The target is a SUI1 domain-containing protein from seed plants. Its binding site centres on a loop with two adjacent cysteines, and takes in the preceding helix, a nearby strand and neighbouring loops.

Target sequence: MSELDDQIPTAFDPFADANADDSGAGSKEYVHIRVQQRNGRKSLTTVQGLKKEFSYNKILKDVKKEFCCNGTVVQDPELGQVIQLQGDQRKNVSTFLVQAGIVKKDHIKIHGF

The starting design, a 91-residue minibinder: PSRLEILVRRLVRLLERALADEPDANLLITSREALEKARRGDPSARETVEKLRQGLANQFPANGYPDESEAEREARIEGDRLISEMEREVQ

All structures and outcomes here are computed, and none has been tested by experiment. Each variant makes one substitution in the template, meaning the best binder so far.

## Variant 1

Problem: Binder Glu47, in helix 3, has no steady target contact. Is it true that arginine in its place would leave binding unaffected?

Solution: No, predicted binding rises, and this becomes the template. Arg47 forms a salt bridge with target Glu66, and contacts appear elsewhere with target Arg41 and Lys42. Removing a negative charge near that glutamate probably helps.

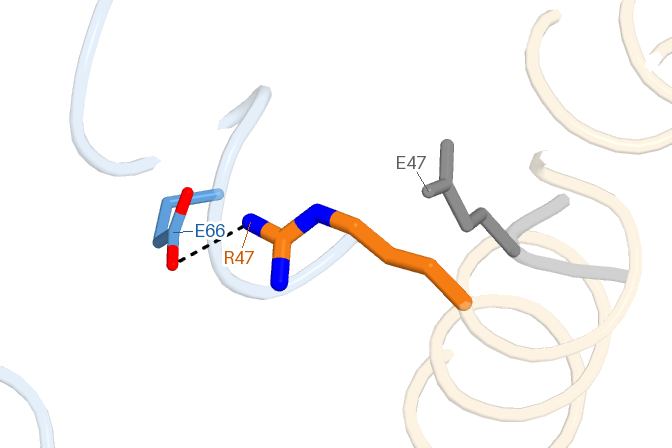
Arginine (orange) in place of Glu47 (gray), with target Glu66 (blue). Throughout, dashed lines are the polar contacts of just the one model drawn; the text goes by what most predictions agree on, which may be fewer bonds.

## Variant 2

Problem: Binder Asn26, in helix 2, hydrogen-bonds to the backbone of target Lys64 and Cys69 and rests against Cys68. How does glutamine in its place affect the thermodynamic favourability of binding?

Solution: It goes up in the prediction, and the substitution is kept. Gln26 lies against all three residues and retains a backbone hydrogen bond to target Asn70. The longer side chain's broader packing seems to outweigh the lost bonds.

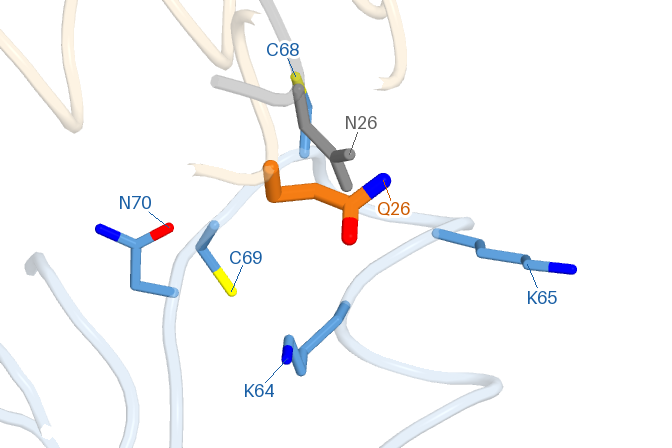
Glutamine in place of Asn26, with target Lys64, Cys68, Cys69 and Asn70.

## Variant 3

Problem: Binder Gln59, in helix 3, hydrogen-bonds to target Gln86 and, through its backbone, Lys42. Does tyrosine in its place make the binder stickier?

Solution: No, it is predicted to be less sticky, so Gln59 stays. Tyrosine touches target Gln86 and bonds to Asn70, but loses both original bonds. A flexible amide may suit this polar spot better than a ring.

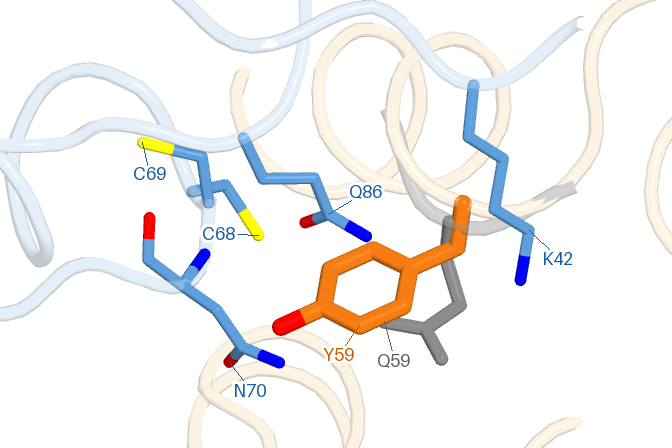
Tyrosine in place of Gln59, with target Lys42, Asn70 and Gln86.

## Variant 4

Problem: Binder Ala25, in a loop, grazes target Asn70. Does serine in its place favour or disfavour binding?

Solution: It is predicted to do neither, and the template stands. Serine also just brushes Asn70, its hydroxyl apparently finding no partner.

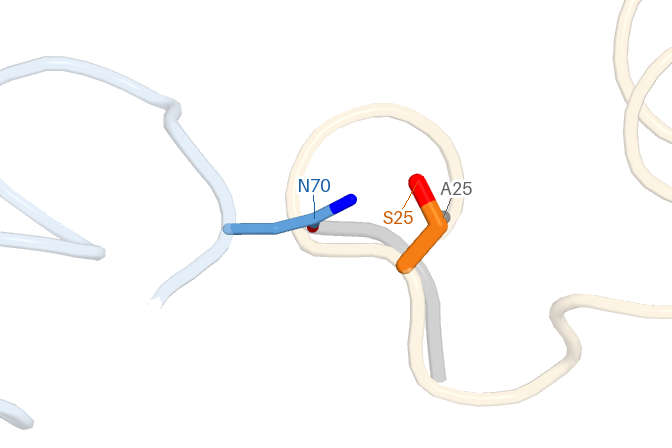
Serine in place of Ala25, with target Asn70.

## Variant 5

Problem: Binder Gly55, in helix 3, lightly touches target Cys68. What does methionine in its place do to affinity?

Solution: It lowers predicted affinity sharply, so glycine stays. The variant cannot be placed reliably on the target. The helix probably passes too close to admit this side chain.

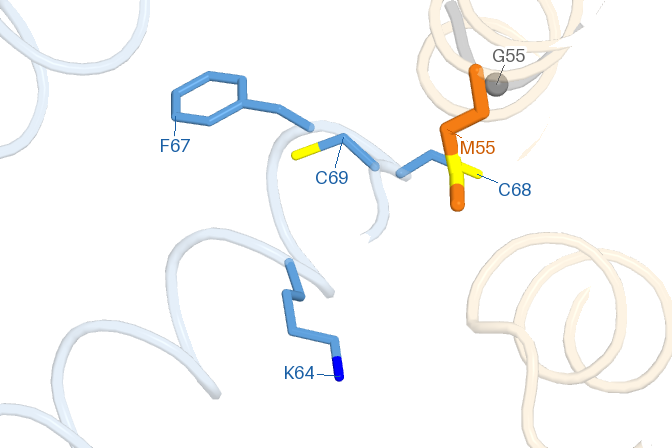
Methionine in place of Gly55, overlaid on the template's pose, with target Phe67, Cys68 and Cys69.

## Variant 6

Problem: Binder Tyr65, in a loop, leans on target Arg41. With isoleucine in its place, is binding more or less avid?

Solution: Apparently neither; modelled binding is unchanged, and tyrosine remains. Isoleucine only skims target Lys42, suggesting that the ring's contact is dispensable.

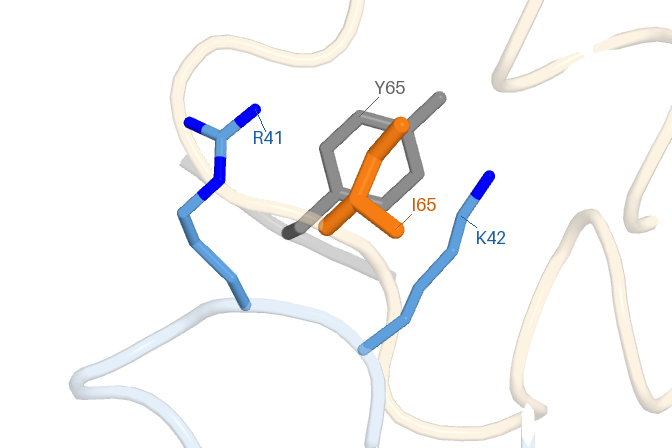
Isoleucine in place of Tyr65, with target Arg41 and Lys42.

## Variant 7

Problem: Binder Asp80, in helix 4, makes no lasting target contact. Is it true that serine in its place would leave binding unaffected?

Solution: Yes, predicted binding is essentially unaffected, and the template stands. Serine, too, sits away from the target.

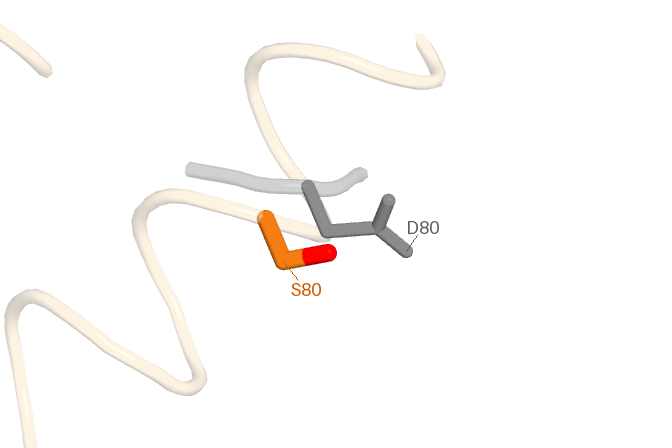
Serine in place of Asp80, with no target residue close enough to draw.

## Variant 8

Problem: Binder Asn58, in helix 3, hydrogen-bonds to target Gln89 and the backbone of Phe67 and Cys68, while nestling against Cys69 and Gln86. How does tyrosine in its place affect the favourability of binding?

Solution: Computed favourability goes down steeply, so Asn58 stays. No trustworthy bound arrangement emerges. The ring probably neither fits nor reproduces the small amide's hydrogen bonds.

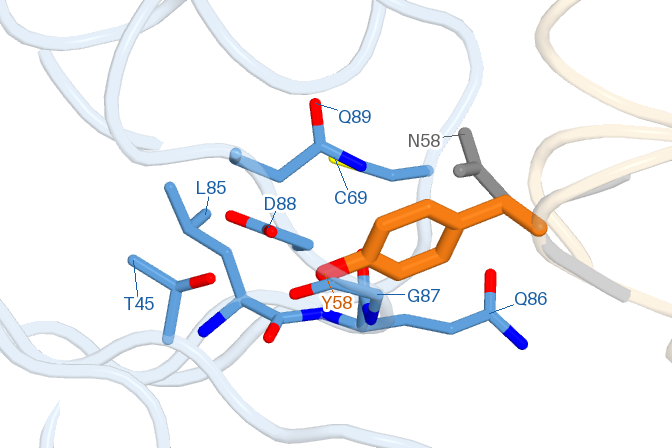
Tyrosine in place of Asn58, overlaid on the template's pose, with target Cys69, Gln86 and Gln89.

## Variant 9

Problem: Binder Arg47 forms a salt bridge with target Glu66 and hydrogen-bonds to its backbone. Does tyrosine in place of Arg47 make the binder stickier?

Solution: No, it is modelled as about equally sticky, and arginine remains. Tyrosine makes no steady contact, but binder Lys51 now bridges to Glu66. The lysine may compensate, or avoiding an acid at position 47 may be what matters.

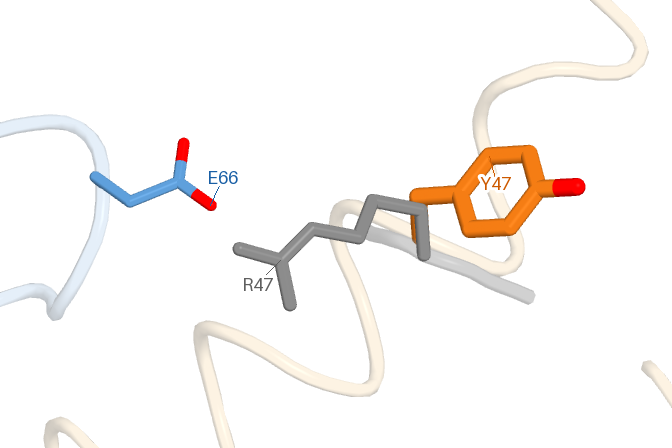
Tyrosine in place of Arg47, with target Glu66.

## Variant 10

Problem: Binder Asp80 has no regular partner on the target. Does glutamate in its place favour or disfavour binding?

Solution: Neither, by prediction, so aspartate stays. The longer acid still does not reach the target.

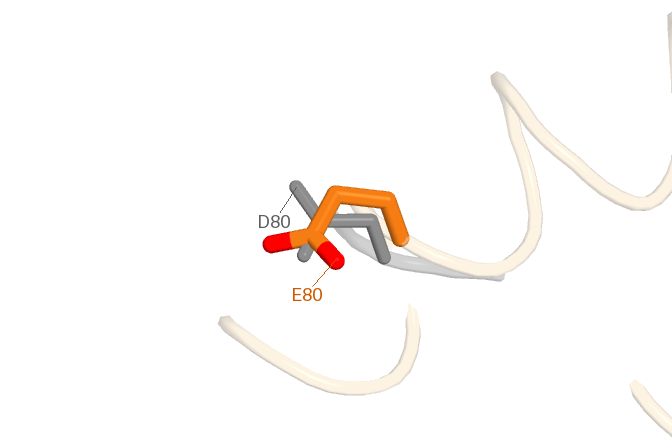
Glutamate in place of Asp80, with no target residue close enough to draw.

## Variant 11

Problem: Binder Gln59 hydrogen-bonds to target Gln86 and Lys42. What does leucine in its place do to affinity?

Solution: It lowers predicted affinity and is set aside. Leucine keeps the backbone bond to Lys42 but merely rests against Gln86, while binder Asn58 loses its packing against target Cys69 and Gln86. As with tyrosine, a less polar side chain seems a poorer match.

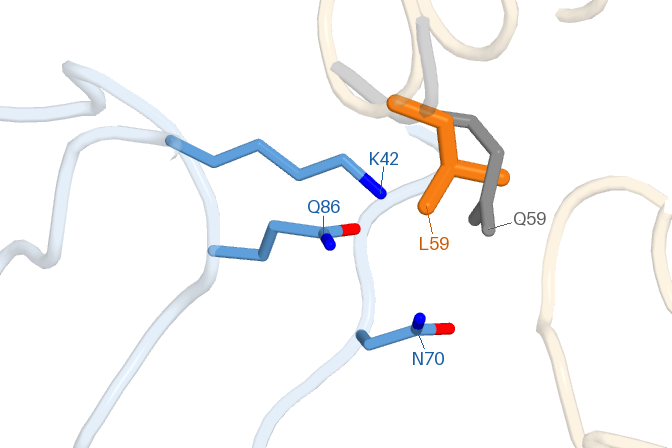
Leucine in place of Gln59, with target Lys42, Asn70 and Gln86.

## Variant 12

Problem: Binder Ala62, in a loop, has no persistent target contact. With glutamate in its place, is binding more or less avid?

Solution: Predicted binding looks unchanged, and alanine stays. The added charge finds no steady partner on the target.

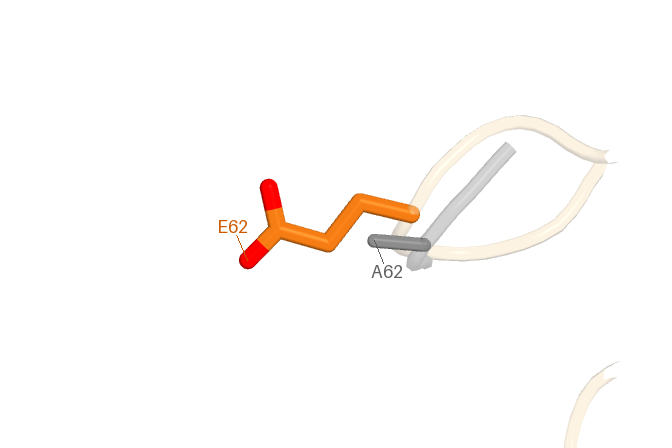
Glutamate in place of Ala62, with no target residue close enough to draw.

## Variant 13

Problem: Binder Asp24, in a loop, brushes target Asn70. Is it true that asparagine in its place would leave binding unaffected?

Solution: Yes, computed binding is much the same, and the template stands. Asparagine makes no lasting contact, so neither the charge nor the faint touch seems important.

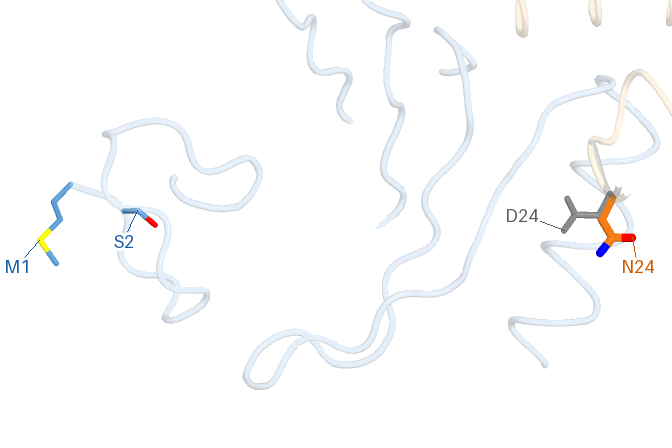
Asparagine in place of Asp24, with target Met1 and Ser2.

## Variant 14

Problem: Binder Pro61, in a loop, sits against target Lys42. How does glycine in its place affect the favourability of binding?

Solution: It is essentially unaffected in the prediction, and proline stays. Glycine loses that contact, and binder Asn58 and Gln59 lose theirs with target Gln86, so no single Gln86 contact appears essential. New packing of binder Tyr65 on target Lys42, and binder Pro66 on target Gly40, may compensate.

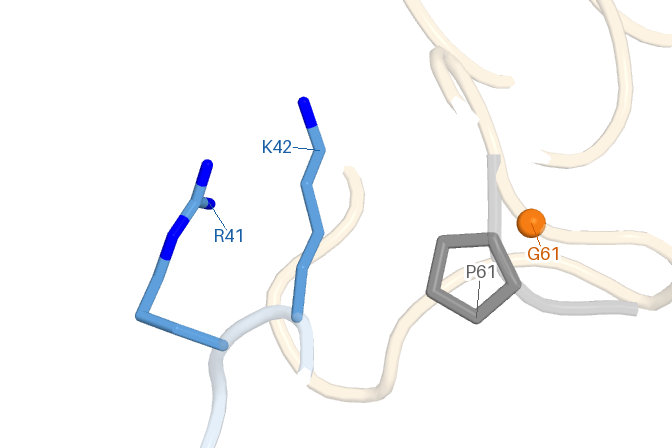
Glycine in place of Pro61, with target Arg41 and Lys42.

## Variant 15

Problem: Binder Asp24 makes glancing contact with target Asn70. Does glutamine in place of Asp24 make the binder stickier?

Solution: No, expected stickiness is about equal, and aspartate remains. Like asparagine, the longer amide finds no steady target partner.

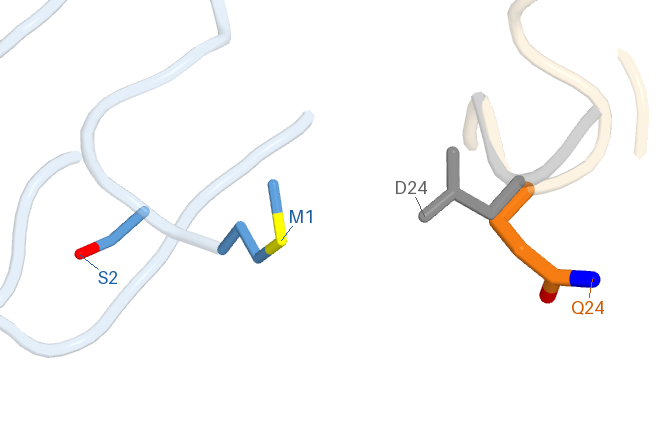
Glutamine in place of Asp24, with target Met1 and Ser2.

## Variant 16

Problem: Binder Gly55 just meets target Cys68. Does asparagine in place of Gly55 favour or disfavour binding?

Solution: It strongly disfavours predicted binding, so glycine stays. The bound position is again uncertain. Since polar asparagine and nonpolar methionine both fare badly, lack of room is the likely cause.

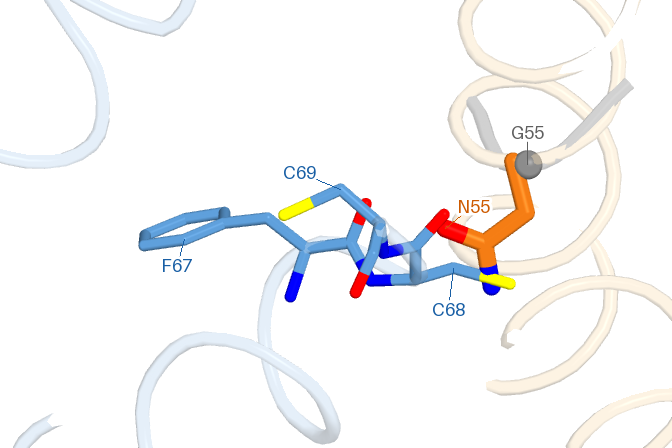
Asparagine in place of Gly55, overlaid on the template's pose, with target Phe67, Cys68 and Cys69.

## What the predictions favour

The best design carries arginine in place of Glu47 and glutamine in place of Asn26, and its predicted binding is far better than the starting design's.

Its sequence: PSRLEILVRRLVRLLERALADEPDAQLLITSREALEKARRGDPSARRTVEKLRQGLANQFPANGYPDESEAEREARIEGDRLISEMEREVQ

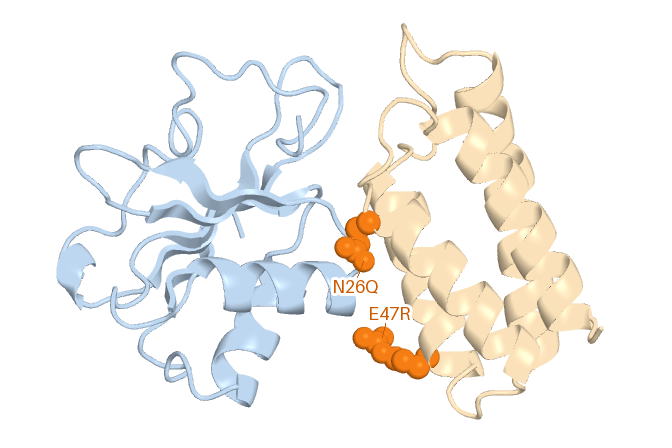
The whole complex, with the target pale blue, the binder pale orange, and binder Gln26 and Arg47 as orange spheres.

The predictions favour a binder whose helix 3 lies close against the target's cysteine loop, with glycine at 55 for clearance, asparagine at 58 to bond to the target's backbone, and glutamine at 59 beside target Gln86. In helix 2, glutamine at 26 covers target Lys64, Cys68 and Cys69. Near target Glu66, binder position 47 does about equally well with arginine or tyrosine.

Binder positions 24, 25, 61, 62, 65 and 80 tolerate the substitutions tried, without predicted gain. The things to avoid are an acid at 47, added bulk at 55, a large ring at 58, and leucine or tyrosine at 59.